Engineer: The starting design is a 63-residue minibinder against cytidylate kinase from an unclassified Candidatus Bathyarchaeota archaeon.

Target: MSREPVIICICGMAGSGKSTVAKKLAEKYGLKYYSGGDALKALAIEKGYKPLQKGWWESPEGLAFLENRDKNPEFDRAVDKKLLELAEQGNVVLDSWTMPWLLKKGFKIWLEASLQRRAERVARRDGISVEKALEALKNKEEKTKAIYKKLYGFSLGEDFTPFHLILDTDNLTAEEVFQTLVAVLDKIVFNK

Starting binder: MGKIVDYTEPEPIAEIFVNGGILILYRMELIDEYGEIYERYIIVFKEHAERVERVKNMDLRNM

This is the structural model for those sequences.
């Protein structure tokens, strides 16, 4: 049993399954789950946007919000400041694109998945065609990468330096991804 | 973490059994320009062990 507070970061491009896996890991290990995406959505609501339930980030409104956030860095900084504070308390799983570069501690995981595979997963989740999911993902990724390159100087999805574990998920089911991560975390983080 | 300038060769440390086969967990160390050491873990299917080299080289292209 570890005497140190645990910090686990789950990262990957949109459609990689990071939120689902992060929530399952948090439940498995009795850790608290925090997402940068939910906090960013809350900030969008405060600024007058009207997010739809599922798929809002890929909607026209969500894409327009992402286009304007490059000029309004306070959204991203506020979310990241909050996530850093929560991470300092320990015993968390963070679902975040920025925490791998901003945190000094923690076990940092990248879920690698091809654009096609991620589009298939988004299409199934949101009940849309794979073609529409591909278009939405390409647009979202381009804008997100530009935001973080400008804001923090890192190249999301191209620079893997801060990550302790890279797992290629293209040929794994969601359950296999989860079980694989449990096996690794049991051995490396929790010393079981 | 500074720029990565060196590394150790990946070595296998565990097998993980899933429905689709056997995954091999590899461990390597990355060494930055300041001499600090960081652990990297790589997981591939046993039958695709050649992919370990591809993942290893992802960080080294900036050396």
């Amino acid at each position: 049993m570890s005497r140190e507070p645990v910090i686990i970061c789950i990262c990957g491009m949109a459609g990689s399954g990071k939120s689902t896996v992060a929530k399952k890991l948090a439940e498995k290990y009795g850790l608290k789950y925090y997402s940068g995406g939910d906090a960013l959505k809350a900030l969008a609501i405060e600024k007058g946007y009207k997010p739809l339930q599922k798929g809002w980030w890929e909607s026209p409104e969500g894409l327009a919000f992402l286009e304007n956030r490059d000029k309004n860095p306070e959204f991203d900084r506020a979310v990241d400041k909050k996530l850093l504070e929560l991470a300092e308390q320990g015993n968390v799983v963070l679902d975040s694109w920025t925490m791998p570069w901003l945190l000094k501690k923690g076990f940092k995981i990248w879920l690698e998945a091809s654009l096609q595979r991620r589009a298939e997963r988004v299409a199934r989740r949101d009940g849309i065609s794979v073609e529409k999911a591909l278009e939405a993902l390409k647009n979202k990724e381009e804008k997100t990468k530009a935001i973080y390159k400008k804001l923090y100087g890192f190249s999301l999805g191209e620079d893997f330096t801060p990550f302790h574990l890279i797992l290629d998920t293209d040929n794994l089911t969601a359950e296999e991804v989860f079980q694989t991560l449990v096996a690794v975390l049991d051995k490396i983080v929790f010393n079981k | 973490m500074g720029k990565i300038v060196d590394y150790t060769e990946p070595e296998p440390i565990a097998e993980i059994f899933v429905n689709g086969g056997i995954l091999i967990l590899y461990r390597m160390e990355l060494i930055d320009e300041y001499g600090e050491i960081y652990e990297r873990y790589i997981i591939v299917f046993k039958e695709h062990a050649e992919r370990v080299e591809r993942v290893k080289n992802m960080d080294l292209r900036n050396m």

How does the binder sit?

Analyst: Its fourth strand runs along a target strand, with binder Tyr41 making backbone hydrogen bonds to target His164 and Ile166. Its second and third strands cover the target helix bearing Glu176, Thr180, Val184 and Lys187, while its own helix lies by the target loop around Phe160. Every residue we discuss numbered above 100 is the target's, and the rest are the binder's. All structures here, like all gains, losses and ties, are computational estimates rather than measurements.

Engineer: Binder Tyr41 also rests against target Phe107, Leu165 and Ile188. Assume Y41F is introduced. Is binding predicted to drop?

Analyst: No, it's predicted to stay level, so the start remains the incumbent, our best design so far. Phe41 loses Phe107 but keeps the backbone bonds and the contacts with Leu165 and Ile188. The hydroxyl appears dispensable.

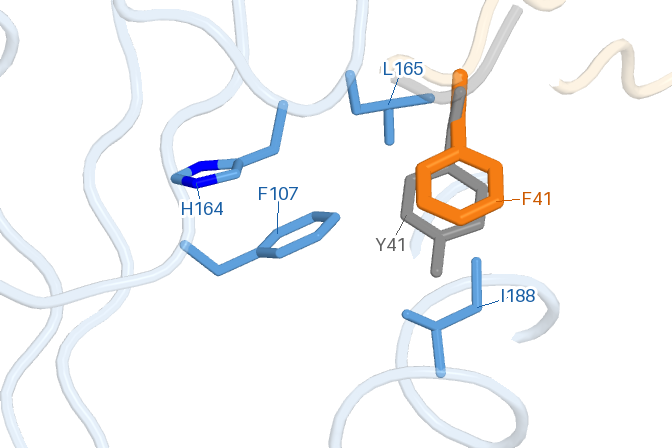
Y41F beside target Phe107, His164, Leu165 and Ile188, with the old side chain gray, the new one orange and target residues blue. In every panel, a dashed line is a polar contact in that particular model; the discussion ignores those that don't recur across predictions.

Engineer: Binder Arg40, on the same strand, hydrogen-bonds to the backbone of target Phe160, Thr161 and Phe163. Should I expect R40A to boost binding?

Analyst: No, expect a decline, so Arg40 stays. The variant can't be placed reliably on the target. Alanine has neither arginine's reach nor its side-chain hydrogen-bond donors, so an anchor to that loop is probably lost.

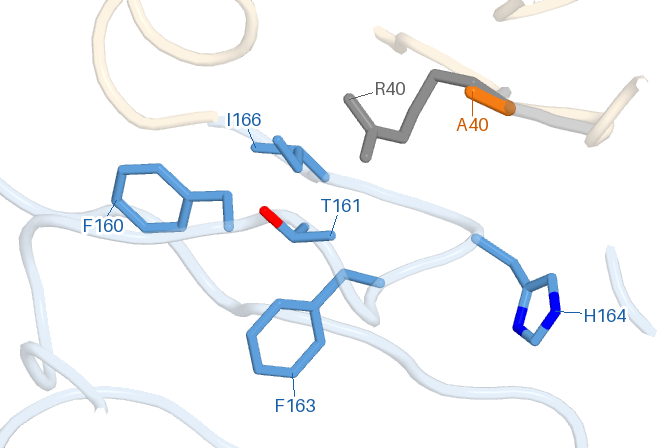
R40A with target Phe160, Thr161, Phe163, His164 and Ile166.

Engineer: Val18, on the binder's second strand, touches target Glu176. Does V18L reduce the predicted affinity?

Analyst: No, it leaves it about as is, and the incumbent holds. Leu18 still touches Glu176. Binder Asn19 loses a backbone hydrogen bond to that glutamate, while Arg40 gains contact with target Ile166 and Asp59 with Phe160. These changes may offset each other.

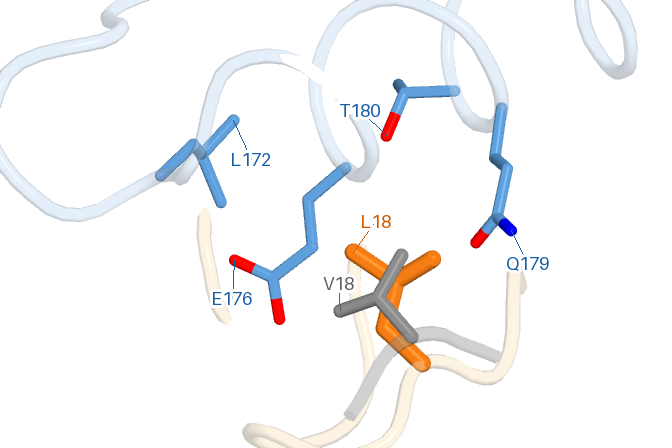
V18L with target Leu172, Glu176, Gln179 and Thr180.

Engineer: Back to binder Tyr41, with its ring against target Phe107, Leu165 and Ile188. Which direction does predicted affinity move with Y41S?

Analyst: Downward, so tyrosine stays. No dependable bound arrangement emerges. Serine could in principle make the same backbone bonds, which suggests that the strand pairing also needs a side chain covering this hydrophobic patch.

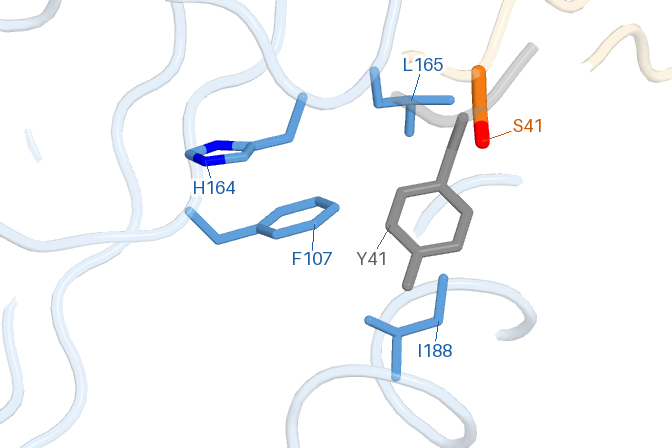
Y41S with target Phe107, His164, Leu165 and Ile188.

Engineer: Glu15, on the binder's second strand, has no lasting contact with the target. Assume we introduce E15R. Is binding predicted to drop?

Analyst: No, it's predicted to hold steady, and the incumbent is unchanged. Arg15 finds no consistent partner either, which probably explains why the charge reversal is tolerated. Other contacts reshuffle, with binder His48 bonding to target Asp168 and Leu23 leaving Thr180, for example.

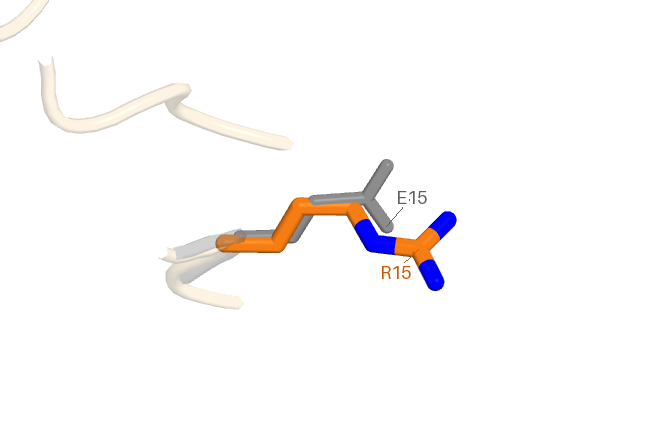
E15R, with the old binder overlaid on the new pose and no target residue near enough to draw.

Engineer: Ile43, on the binder's fourth strand, sits against target Leu165, Leu167 and Thr180. Should I expect I43A to boost binding?

Analyst: Yes, a large boost is predicted, and this variant becomes the incumbent. Ala43 only grazes target Leu165 through Asp168, and Val184. Binder Val18 moves from Glu176 to Gln179 and Ala183, and Asn19 now bonds to the backbone of Glu176. Isoleucine may be too bulky where the strands meet, with a methyl group letting the surrounding surfaces settle together.

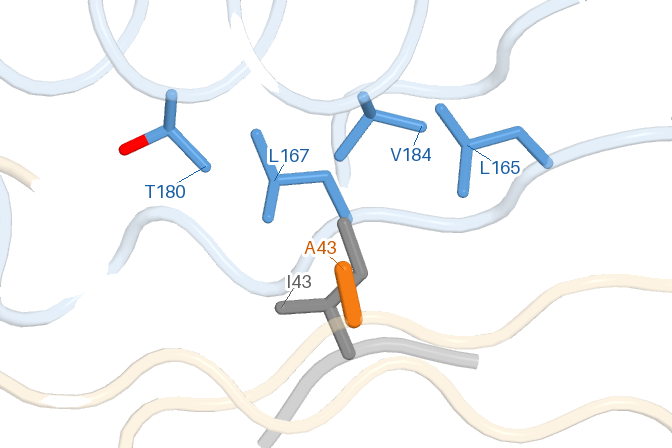
I43A with target Leu165, Leu167, Thr180 and Val184.

Engineer: Met58, in the binder's helix, contacts target Glu112, Phe160 and Ile166 in this incumbent. Does M58V reduce the modelled affinity?

Analyst: Yes, it reduces it, so methionine stays. Val58 touches target Thr161 instead, and the binder shifts, with Ile16 leaving Ala183 and Val18 leaving Gln179 as other contacts form. A short, branched side chain probably can't reach the surface that methionine covers.

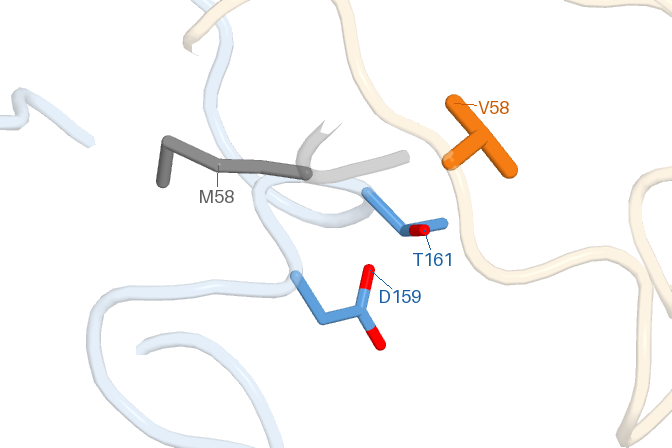
M58V near target Asp159 and Thr161, with the old binder overlaid on the new pose.

Engineer: Binder Tyr41 still pairs with the target strand and meets Phe107, Leu165 and Ile188. Which way does predicted affinity move with Y41L?

Analyst: Sharply downward, and the incumbent stands. The variant has no trustworthy placement from which to read contacts. With phenylalanine tolerated and both serine and leucine disfavored, the site seems to need a flat aromatic ring, beyond simple hydrophobicity.

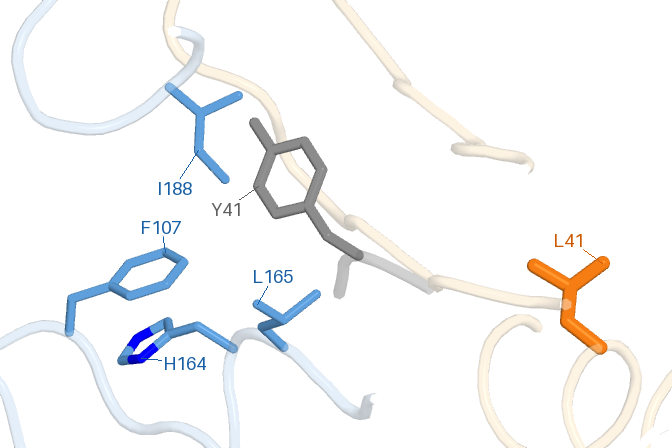
Y41L overlaid on the earlier design's pose, with target Phe107, His164, Leu165 and Ile188.

Engineer: Gly21, on the binder's third strand, has no regular partner on the target. Suppose G21K is introduced. Is binding predicted to drop?

Analyst: No, it's predicted to rise, and G21K joins I43A in the incumbent. Lys21 forms a salt bridge with target Glu176. Binder Leu25 gains Ile188, though Asn19 lets go of Glu176 and Val18 of Ala183. The likely benefit is a long, positive side chain reaching an acidic residue on the target helix.

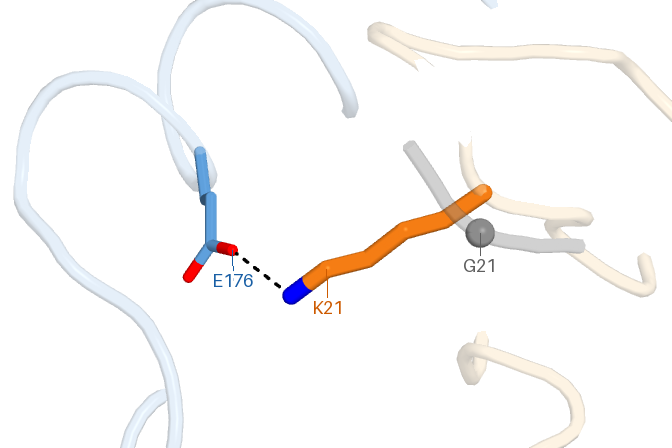
G21K with target Glu176.

Engineer: Binder Met58 still lies against target Glu112, Phe160 and Ile166. Should I expect M58Y to strengthen binding?

Analyst: No, expect a decline, so Met58 is kept. Tyr58 touches the same residues, so the contacts don't explain the loss. Taken with the valine result, it may mean that methionine's combination of length and flexibility suits this spot.

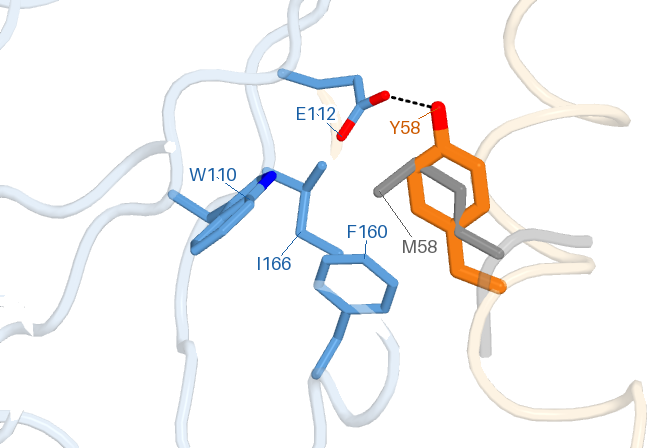
M58Y with target Trp110, Glu112, Phe160 and Ile166.

Engineer: Phe45, on the binder's fourth strand, leans on target Leu172. Does F45L reduce the predicted affinity?

Analyst: No, it raises it, and the mutation is carried forward. Leu45 meets both Asn171 and Leu172. Binder Ile16 gains target Thr180, and Val18 and Asn19 return to Glu176, although some contacts go, including a salt bridge from binder Arg54 to Asp168. The smaller hydrophobic side chain may fit this loop better and let the neighboring strands settle on the target helix.

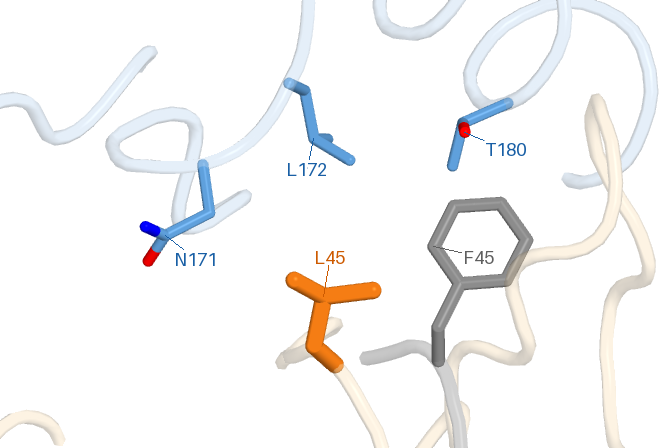
F45L with target Asn171, Leu172 and Thr180.

Engineer: Met1, at the binder's amino terminus, touches target Thr161. Which direction does computed affinity move with M1T?

Analyst: Nowhere to speak of, so the incumbent keeps Met1. Thr1 makes the same contact, suggesting that this peripheral position doesn't depend on a long side chain.

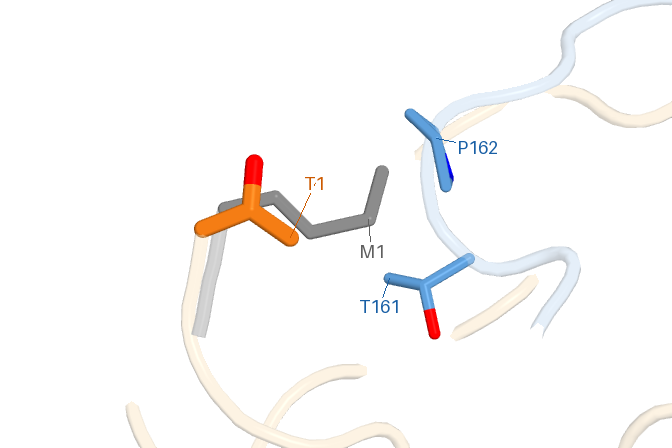
M1T with target Thr161 and Pro162.

Engineer: Asp59, in the binder's helix, only brushes target Phe160 and Thr161. Assume D59Y is introduced. Is binding predicted to fall?

Analyst: No, it's predicted to rise, making this the incumbent. Tyr59 lies against target Phe160 and Ile166 and hydrogen-bonds to the backbone of Phe163 and His164. Binder Leu30 gains Thr161 and Arg61 gains Glu158, while Arg40 gives up its bond to Phe160 and its contact with Ile166. A ring probably suits this hydrophobic surface better than a carboxylate. Removing a negative charge that sits near target Asp159 in the starting design may also help.

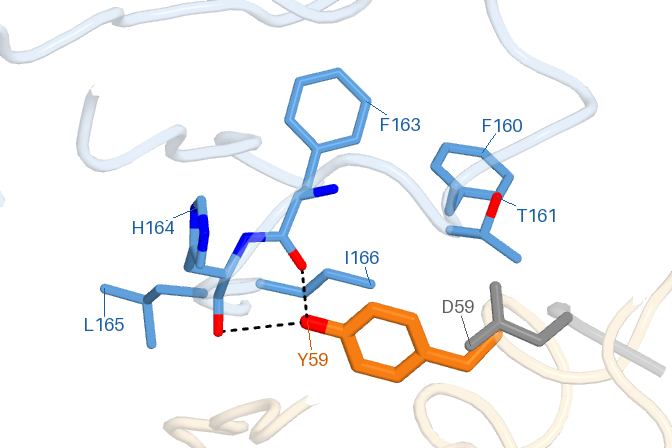
D59Y with target Phe160, Thr161 and Phe163 through Ile166.

Engineer: Given those ring contacts and hydrogen bonds from binder Tyr59, should I expect Y59F to boost binding?

Analyst: No, expect little change, so Tyr59 stays. Phe59 contacts target Phe163 and Ile166 without the hydroxyl's bonds. That points to the ring, or the loss of the charge, as the main advantage over aspartate. New hydrogen bonds from binder Arg61 to the Glu158 backbone and from Asn62 to Asp159 could also compensate.

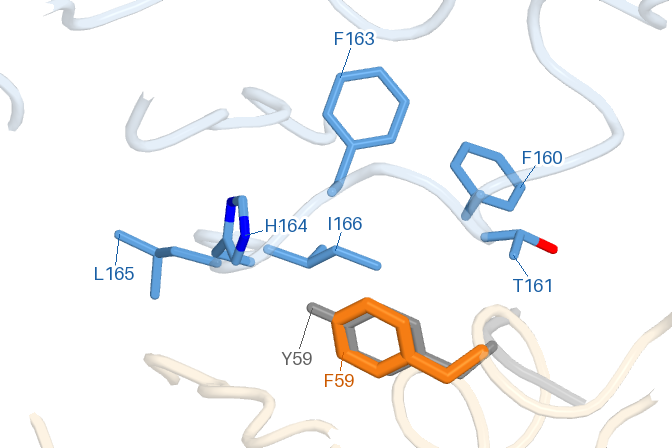
Y59F with target Phe160, Thr161 and Phe163 through Ile166.

Engineer: Binder Ala43 now touches target Leu167 and pairs backbone to backbone with Ile166 and Asp168. Does A43Y reduce the modelled affinity?

Analyst: Yes, it reduces it, and alanine is retained. Tyr43 keeps the pairing and reaches target Leu165, Leu167, Thr180 and Val184, but binder Ile16 and Leu23 lose Thr180, and Ala14 loses Lys187. As with isoleucine, bulk here seems to buy local contact at the expense of the wider fit.

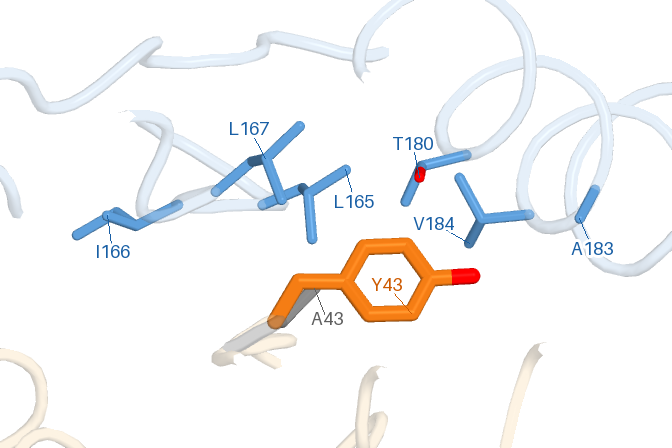
A43Y with target Leu165, Ile166, Leu167, Thr180, Ala183 and Val184.

Engineer: Arg51, in the binder's helix, forms a salt bridge with target Asp168 and a hydrogen bond to Asn171. Where does predicted affinity go with R51K?

Analyst: It stays about level, and Arg51 remains. Lys51 preserves the salt bridge, and binder His48 takes over bonding to Asn171, while Tyr59 loses its bond to His164. Either positive side chain appears to serve.

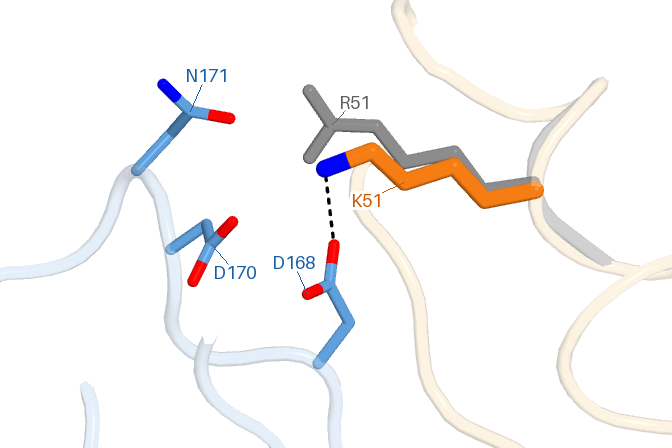
R51K with target Asp168, Asp170 and Asn171.

Engineer: Binder Arg54, a turn further along, has salt bridges to target Glu112 and Asp168. Assume R54E is introduced. Is binding predicted to drop?

Analyst: No, it's predicted to stay roughly level, and the incumbent keeps Arg54. Glu54 makes no persistent target contact. Binder His48 replaces Arg51 in bonding to Asn171, and Tyr59 loses its His164 bond. The contacts don't readily explain the tie, though salt bridges exposed to water often contribute little.

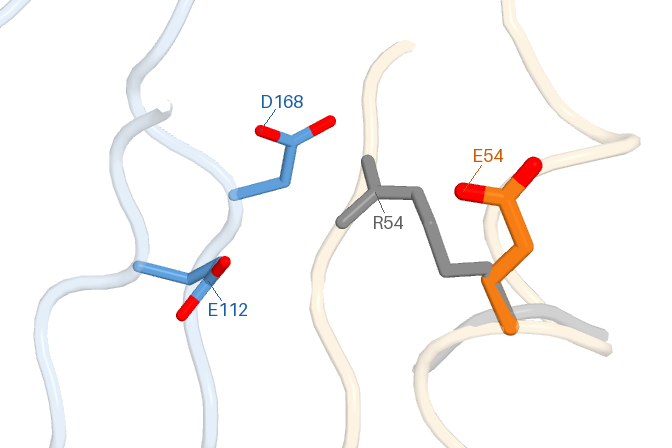
R54E with target Glu112 and Asp168.

Engineer: Which design comes out best overall?

Analyst: The one carrying G21K, I43A, F45L and D59Y. It is predicted to bind far better than the start, and its interface is modelled with confidence.

Its sequence is: MGKIVDYTEPEPIAEIFVNGKILILYRMELIDEYGEIYERYIAVLKEHAERVERVKNMYLRNM

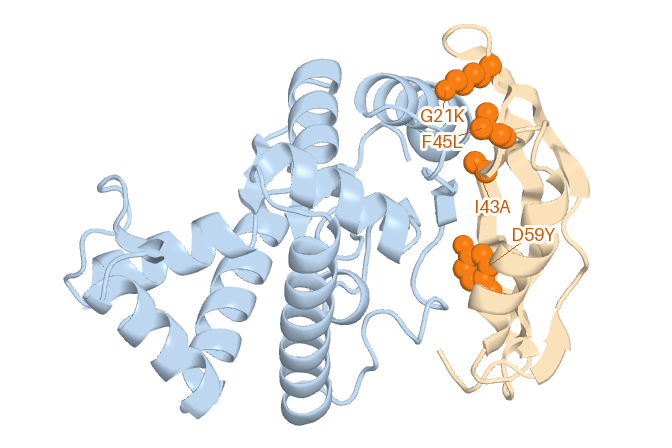
The whole final complex, with the target pale blue, the binder pale orange and the side chains that differ from the start as orange spheres.

Engineer: So what does this target want from a binder?

Analyst: The predictions favor a binder strand paired with target His164 through Asp168, with side chains sized to each site. That means an aromatic ring at 41 against Leu165 and Ile188, a small alanine at 43, and leucine over phenylalanine at 45 by Leu172. Around the target's Phe160 loop, they favor Arg40 bonding to the backbone, a flexible methionine at 58 and an aromatic ring at 59. On the target helix, they favor Lys21 opposite Glu176, beside the hydrophobic cover from binder Ile16, Val18, Leu23 and Leu25.

Binder positions 1, 15, 18, 51 and 54 tolerate the mutations discussed. The predictions argue against trimming Arg40 to alanine, removing the ring at 41, crowding 43, putting valine or tyrosine at 58, or leaving aspartate at 59.